Biochemist: The target is UPF0250 protein E2O54_03995 from a Gammaproteobacteria bacterium.

Target sequence: MSDQQSPRIEFPCDYPIKIVGENRADFITKVVEVTRRHAPEVTLAQVRVRNSREGNYASVTITIRATGEAQLKRLHADLQTYAAVRLVL

Starting minibinder sequence: SAELLAEIAKRKIRKAKNTKEALKIAKEYLKKIGKIASPKIADKYAKEVYGELLDVMDTPDELEKAIDAFVEELKKINQ

This is the structural model for those sequences.
């Protein structure tokens, strides 16, 4: 019988998390550092960066080996403590 | 209301045939939401902040989430 209302993520999986925030010199380094505390396997090879057209914002997409919802919730919360972060998707 | 417009936008984004079309829809509705939902500075927010944030979104799902974040930001401004 299908679960008719809830999409589910099957763990472990490759999960791209996007972090958008102010384009400042330490933004990428800090976001990667915070992410590695929760997903230690992450290296720069799993990181993609884009700048906004006007240069005021940067987007860091990090693909992690997600192990569960609790890990993702803790990572989201930890990233939000950094003042330069605007969105964690 | 802003919430209704956001729901309409998300439905249209889900039906978009590609991310480029979805981005156009998101920008259109960002402007509509900003104009009707909040005090006089919301249009500036739509244009200067969330409009620029949309440019770094890669998927329709990310665009939907950005619209929801915009609506939540407007609620904070109006409190």
């Amino acid at each position: 019988m299908s679960d008719q209302q809830s999409p589910r993520i099957e763990f472990p999986c490759d999960y791209p998390i996007k972090i958008v925030g102010e384009n400042r010199a330490d933004f990428i380094t800090k976001v990667v550092e915070v992410t590695r505390r929760h997903a230690p396997e992450v290296t720069l090879a799993q990181v993609r960066v884009r700048n906004s057209r006007e240069g005021n914002y940067a987007s860091v997409t990090i693909t992690i080996r997600a192990t569960g919802e609790a890990q993702l919730k803790r990572l989201h919360a930890d990233l939000q403590t950094y003042a330069a972060v605007r969105l964690v998707l | 209301s802003a919430e209704l417009l956001a729901e309409i936008a998300k439905r249209k984004i889900r039906k978009a045939k590609n991310t480029k079309e979805a981005l156009k829809i998101a920008k259109e509705y960002l402007k509509k939401i900003g104009k009707i939902a909040s005090p006089k500075i919301a249009d500036k927010y739509a244009k200067e902040v969330y409009g620029e944030l949309l440019d770094v979104m890669d998927t329709p799902d990310e665009l939907e989430k950005a619209i929801d974040a915009f609506v939540e930001e407007l609620k904070k401004i109006n409190q």

Structural biologist: Every structure and binding effect discussed here is computed, and none is measured.

Biochemist: The first mutant changes binder Glu48 to Thr, Glu52 to Ser and Val56 to Ala. What do the original residues touch?

Structural biologist: Glu48 has no lasting contact. Glu52 hydrogen-bonds to target Ser52, Asn56 and the surrounding loop backbone, while Val56 rests against target Val20, Ser52 and Ser59. Predicted affinity falls, so the starting design stays. No reliable binding arrangement emerges. Shortening two contact residues is a plausible cause, though their effects cannot be separated.

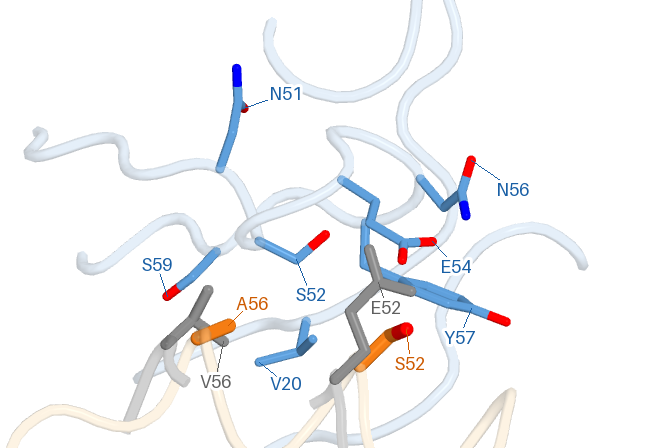
Binder Glu52 to Ser and Val56 to Ala near target Val20, Ser52 and Asn56, with old side chains gray, new ones orange and target residues blue. Here and below, any dashes link polar atoms that lie close in one sampled model; only those that persist from model to model count as bonds in the text.

Biochemist: What about Asp43 to Lys with Ala69 to Gly?

Structural biologist: Binder Asp43 makes no consistent contact, and Ala69 only grazes target Leu87. Predicted affinity falls, and neither substitution is kept. The mutant cannot be placed with confidence. Such sparse contacts explain little of the result.

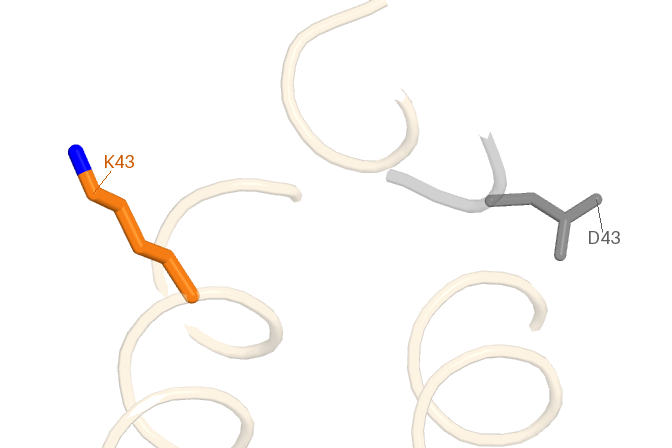
Binder Asp43 to Lys, overlaid on the earlier pose, with no target residue close enough to draw.

Biochemist: How does Leu53 to Ile fare?

Structural biologist: Leu53, in the binder's third helix, lies against target Tyr57. Predicted affinity rises, making this the best design so far. Isoleucine keeps that contact and also reaches target Val20. The two side chains are the same size, so branching closer to the backbone probably fits this hydrophobic patch better.

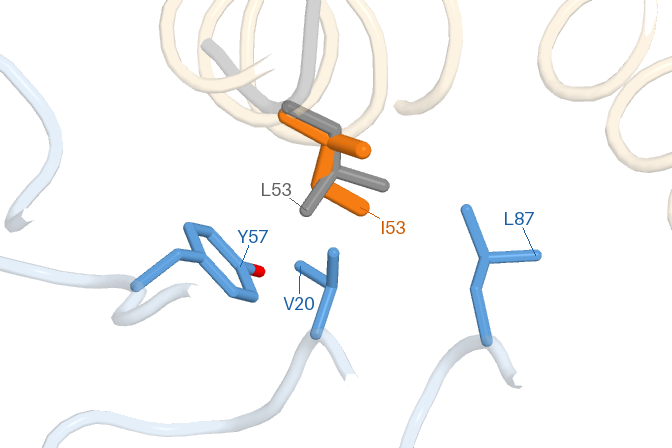
Binder Leu53 to Ile beside target Val20, Tyr57 and Leu87.

Biochemist: And Glu52 to Asp, Glu62 to Tyr and Lys65 to Glu?

Structural biologist: Binder Glu52 holds the target loop. In the fourth helix, Glu62 forms a salt bridge with target Lys18, and both it and Lys65 touch target Leu89. Predicted affinity falls sharply, and the mutant is dropped. There is no dependable model of the complex. Aspartate may be too short for the loop's hydrogen bonds, and tyrosine lacks the charge for a salt bridge.

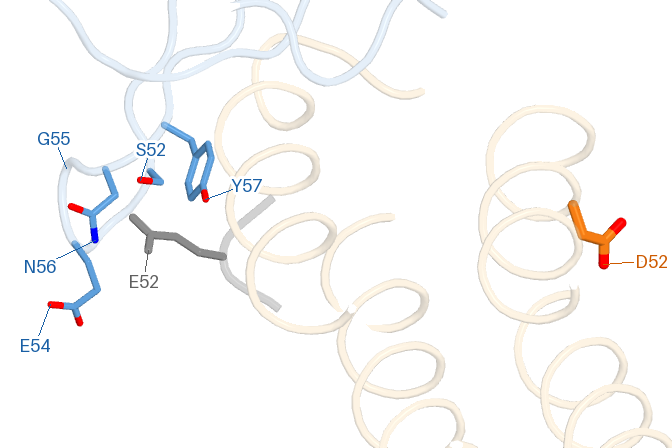
Binder Glu52 to Asp, overlaid on the earlier pose, near target Ser52, Asn56 and Tyr57.

Biochemist: What happens with Val56 to Glu and Met57 to Phe?

Structural biologist: Binder Val56 sits against target Val20, Ser52 and Ser59, and Met57, in the following loop, touches target Lys18 and Leu89. The pair brings a large fall in predicted affinity and is discarded. Its placement is uncertain, but a charge beside target Val20 could be costly, as could a rigid ring replacing flexible methionine.

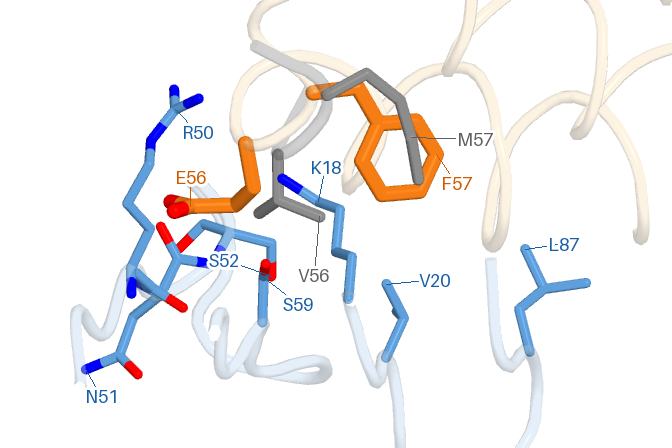
Binder Val56 to Glu and Met57 to Phe, overlaid on the earlier pose, near target Lys18, Val20 and Ser59.

Biochemist: What comes of Tyr45 to Asp with Glu52 to Arg?

Structural biologist: Binder Tyr45 brushes target Arg86, and Glu52 hydrogen-bonds to the target loop. Predicted affinity falls, so the best design so far stands. Arg52 forms a salt bridge with target Glu54, but the loop hydrogen bonds disappear, and Asp45 has no stable contact. Target Tyr57 gains binder Val49 as a neighbor and loses Ile53. The new charge pair may not repay the lost hydrogen bonds.

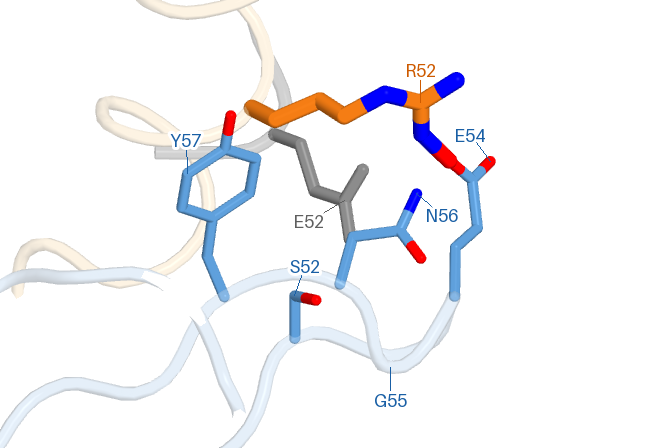
Binder Glu52 to Arg beside target Ser52, Glu54, Asn56 and Tyr57.

Biochemist: Suppose the substitutions are Ser38 to Gly and Asp55 to Glu.

Structural biologist: Ser38, in a binder loop, has no regular target partner, while Asp55 hydrogen-bonds through its backbone to target Arg50. Predicted affinity rises, and both are carried forward. Glu55 keeps that bond and adds one to the backbone of target Arg53. Binder Val49 now meets target Tyr57, although Glu52 loses its bond to target Gly55 and Val56 its bond to target Arg50. Glutamate's longer reach may help, but the glycine could also contribute.

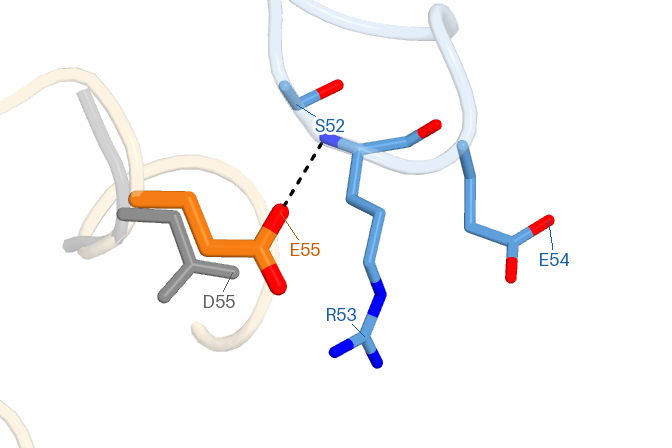
Binder Asp55 to Glu beside target Ser52, Arg53 and Glu54.

Biochemist: In the fourth helix, what about Glu62 to Trp, Lys65 to Pro and Ala69 to Tyr?

Structural biologist: Binder Glu62 pairs with target Lys18, Lys65 touches target Leu89, and Ala69 rests on target Leu87. Predicted affinity falls steeply, and none is kept. No convincing complex is predicted. Proline may disrupt the helix, the large rings may crowd the interface, and tryptophan cannot preserve the salt bridge.

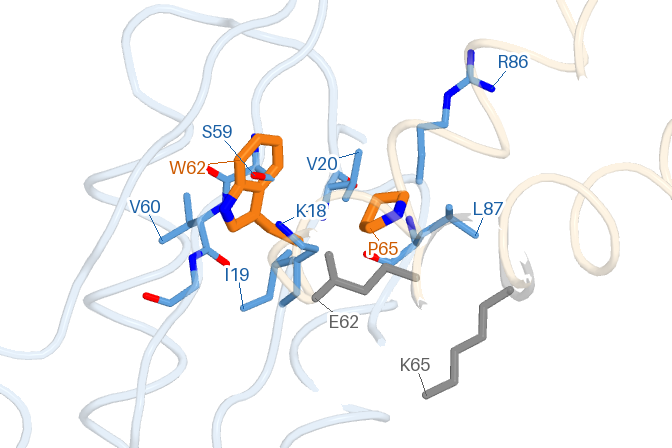
Binder Glu62 to Trp and Lys65 to Pro, overlaid on the earlier pose, near target Lys18, Val20 and Leu87.

Biochemist: How about Glu52 to Asn, Ile53 to Met and Asp58 to Gln?

Structural biologist: Binder Glu52 bonds to target Ser52 and Asn56, Ile53 covers target Val20 and Tyr57, and Asp58 forms salt bridges with target Lys18, Arg48 and Arg50. Predicted affinity falls a long way, so the mutant is set aside. Its contacts are unresolved. Removing the acid facing that basic cluster is one likely cost, alongside altered hydrogen bonding and packing.

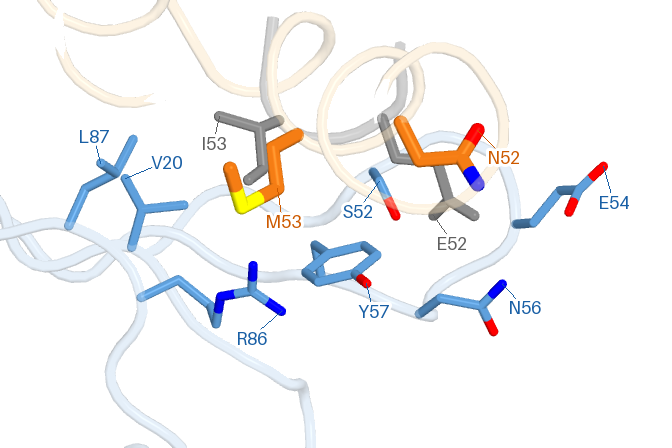
Binder Glu52 to Asn and Ile53 to Met near target Val20, Ser52, Asn56 and Tyr57.

Biochemist: What do Glu52 to Thr, Met57 to Phe and Leu74 to Glu do?

Structural biologist: Binder Glu52 engages the target loop, Met57 touches target Leu89 and bonds through its backbone to target Arg50, and Leu74 has no persistent contact. The fall in predicted affinity is large, and nothing carries forward. The binder adopts a different pose, with none of the new residues steadily touching the target. Losing the loop bonds may help dislodge it.

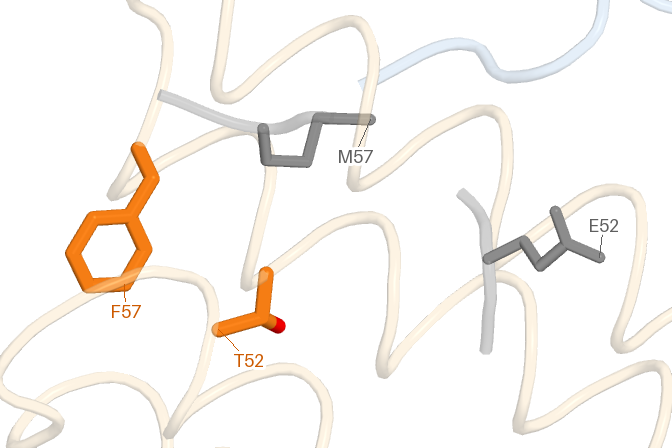
Binder Glu52 to Thr and Met57 to Phe, with the old binder overlaid on the new pose and no target residue close enough to draw.

Biochemist: And Ile53 to Leu, Val56 to Ile and Glu73 to Asp?

Structural biologist: Binder Ile53 and Val56 both contact target Val20, while Glu73 pairs with target Arg86. Predicted affinity falls, leaving the best design so far in place. Asp73 keeps the salt bridge, but neither Leu53 nor Ile56 packs against target Val20, and binder Glu55 loses its bond to target Arg53. This suggests that exact shape matters here, beyond being hydrophobic.

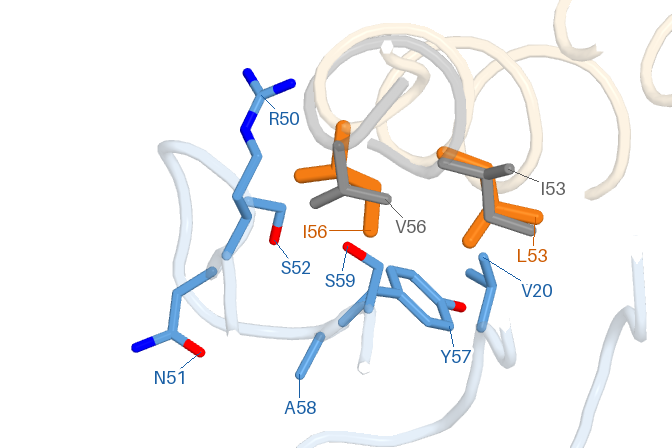
Binder Val56 to Ile and Ile53 to Leu near target Val20, Tyr57 and Ser59.

Biochemist: What is predicted for Tyr29 to Glu, Lys31 to Arg and Tyr45 to Leu?

Structural biologist: Tyr29 and Lys31, in the binder's second helix, have no lasting target contact, and Tyr45 skims target Tyr57. Predicted affinity rises, and all three join the best design so far. Leu45 only grazes target Arg86, and the other two gain no partner, so the contacts do not explain the improvement.

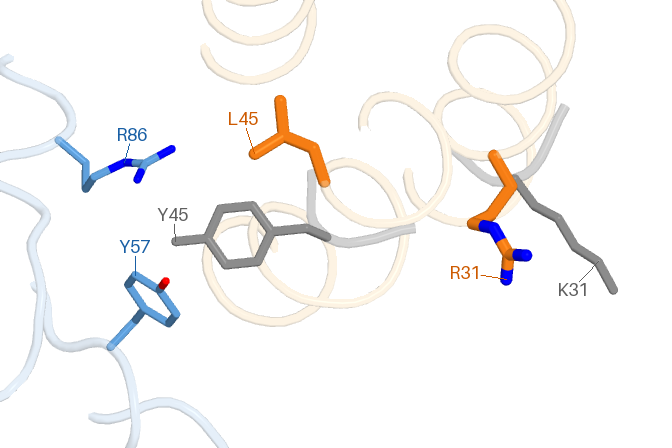
Binder Tyr45 to Leu and Lys31 to Arg, with target Tyr57 and Arg86.

Biochemist: How does Val56 to Ser with Glu73 to Gln turn out?

Structural biologist: Binder Val56 nestles among target Val20, Arg50, Asn51, Ser52, Ala58 and Ser59, its backbone bonding to target Lys18 and Ser59. Glu73 pairs with target Arg86. Predicted affinity falls sharply, and both are rejected. Ser56 makes only glancing contacts, Gln73 loses the salt bridge, and binder Glu62 slips off target Leu89. Lost packing and lost charge pairing may both contribute.

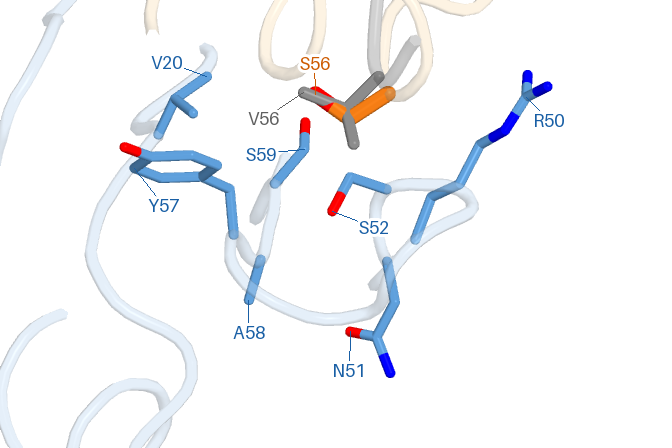
Binder Val56 to Ser among target Val20, Arg50, Ser52 and Ser59.

Biochemist: What of Leu45 to Glu, Glu48 to Leu and Val56 to Asp?

Structural biologist: Binder Leu45 and Glu48 lightly touch target Arg86 and Tyr57, respectively, while Val56 fills its niche beside target Val20. Predicted affinity falls heavily, so these are not retained. The mutant has no trustworthy pose. Burying aspartate in valine's place is the likeliest problem, though it is not tested alone.

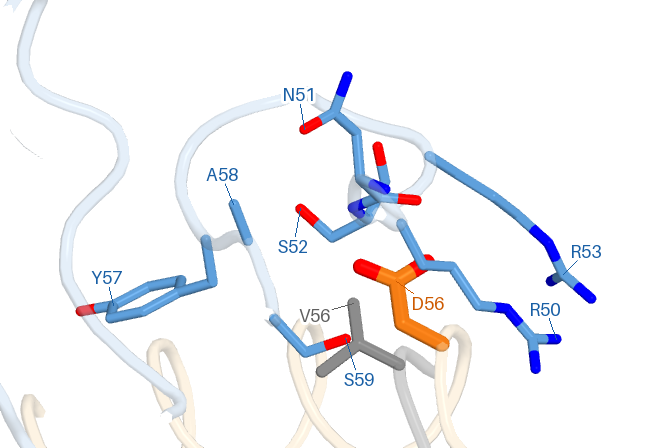
Binder Val56 to Asp, overlaid on the earlier pose, near target Arg50, Ser52 and Ser59.

Biochemist: What follows from Leu30 to Ala, Ile36 to Gly and Ala46 to Gly?

Structural biologist: These lie in the binder's second and third helices, without consistent target contacts. Predicted affinity rises, and this becomes the best design so far. The smaller residues gain no partners, and binder Met57 stops touching target Lys18. The contacts offer no explanation, and since glycine usually destabilizes helices, I would not generalize from this.

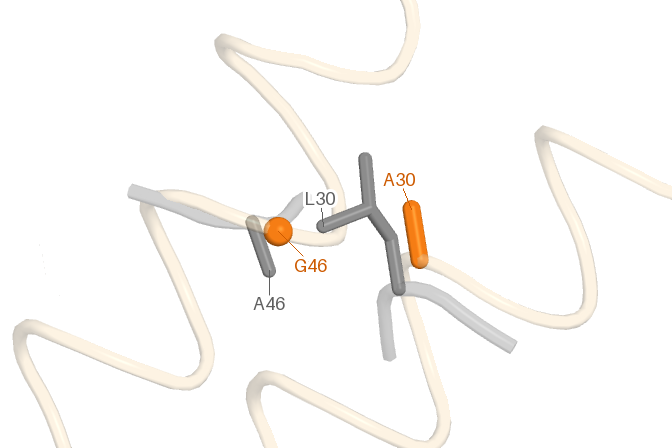
Binder Leu30 to Ala and Ala46 to Gly, with no target residue close enough to draw.

Biochemist: And Ala69 to Gly together with Glu72 to Ala?

Structural biologist: Binder Ala69 leans on target Leu87, and Glu72 has no regular partner. Predicted affinity is about unchanged, and the pair is not adopted. Gly69 only skims Leu87, while binder Ile53 gains contact with target Arg86. The alanine's contact seems either minor or compensated here.

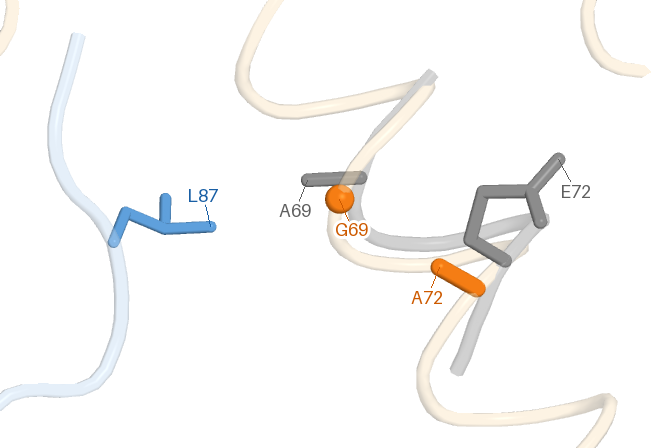
Binder Ala69 to Gly and Glu72 to Ala, with target Leu87.

Biochemist: What about Asn18 to Ser, Ile41 to Glu and Glu64 to Met?

Structural biologist: They sit in a binder loop, the third helix and the fourth helix, respectively, and none steadily meets the target. Predicted affinity holds roughly level, so the best design so far stays. The replacements make no lasting contacts either, which probably explains the tolerance.

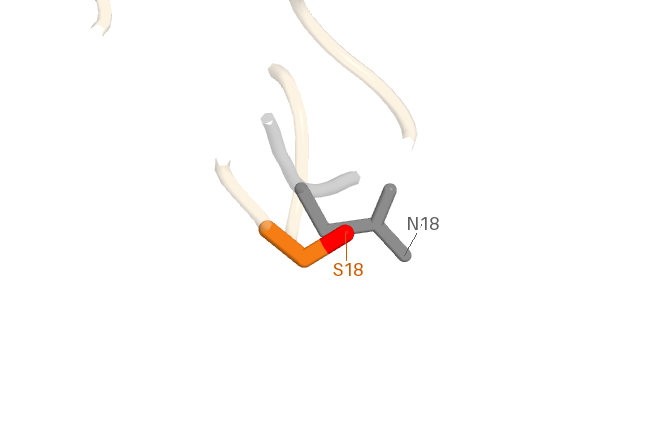
Binder Asn18 to Ser, with no target residue close enough to draw.

Biochemist: And Glu64 to Met alone?

Structural biologist: Binder Glu64 has no stable target partner. Predicted affinity hardly moves, and the substitution is left out. Methionine finds no partner either, suggesting that this charge matters little to the interface.

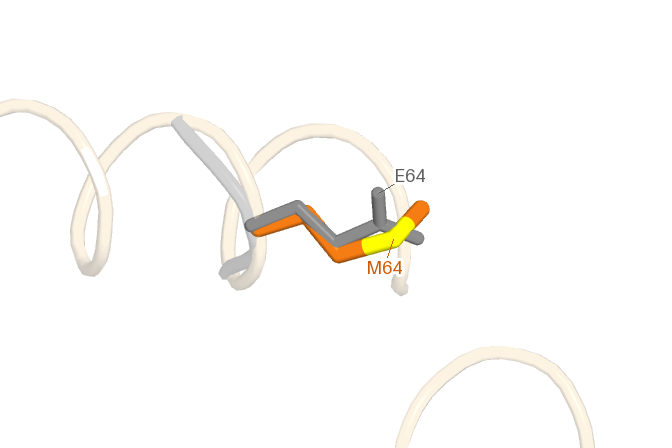
Binder Glu64 to Met, with no target residue near enough to show.

Biochemist: Which design is best overall?

Structural biologist: The one combining Tyr29 to Glu, Leu30 to Ala, Lys31 to Arg, Ile36 to Gly, Ser38 to Gly, Tyr45 to Leu, Ala46 to Gly, Leu53 to Ile and Asp55 to Glu. Its predicted affinity is far above the starting design's, and its interface is modelled with confidence.

Final sequence: SAELLAEIAKRKIRKAKNTKEALKIAKEEARKIGKGAGPKIADKLGKEVYGEILEVMDTPDELEKAIDAFVEELKKINQ

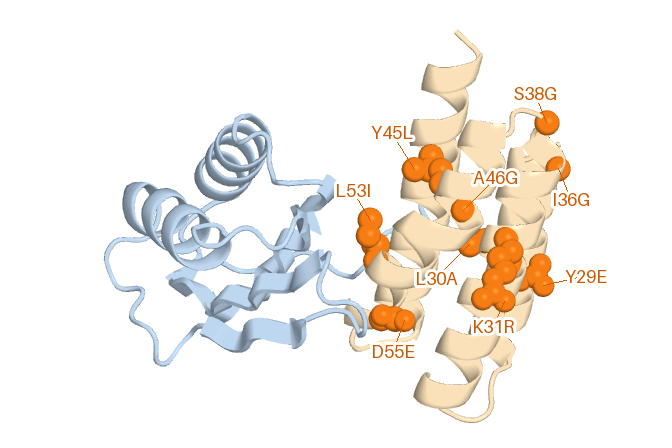
The whole final complex, with the target pale blue, the binder pale orange and side chains that differ from the start as orange spheres.

Biochemist: So what does this target want from a binder?

Structural biologist: The predictions favor closely fitted hydrophobic residues in the binder's third helix: Ile53 across target Val20 and Tyr57, Val56 beside target Val20 and Ser59, and Val49 on target Tyr57. Ile53 is the only gain traced to a single substitution. They also favor glutamates at binder positions 52 and 55, hydrogen-bonding to the target loop from Ser52 to Asn56.

Around that center, acids suit the target's basic residues: binder Asp58 faces target Lys18, Arg48 and Arg50, Glu62 faces target Lys18, and Glu73 faces target Arg86. Binder Met57 and Ala69 add nonpolar contacts with target Leu89 and Leu87, respectively.

The predictions argue against replacing binder Glu52, making position 56 smaller, larger or polar, removing those salt-bridging charges, or putting bulky rings at positions 57, 62 and 69 or proline at 65. These warnings come from combined substitutions, so each residue's share remains an inference.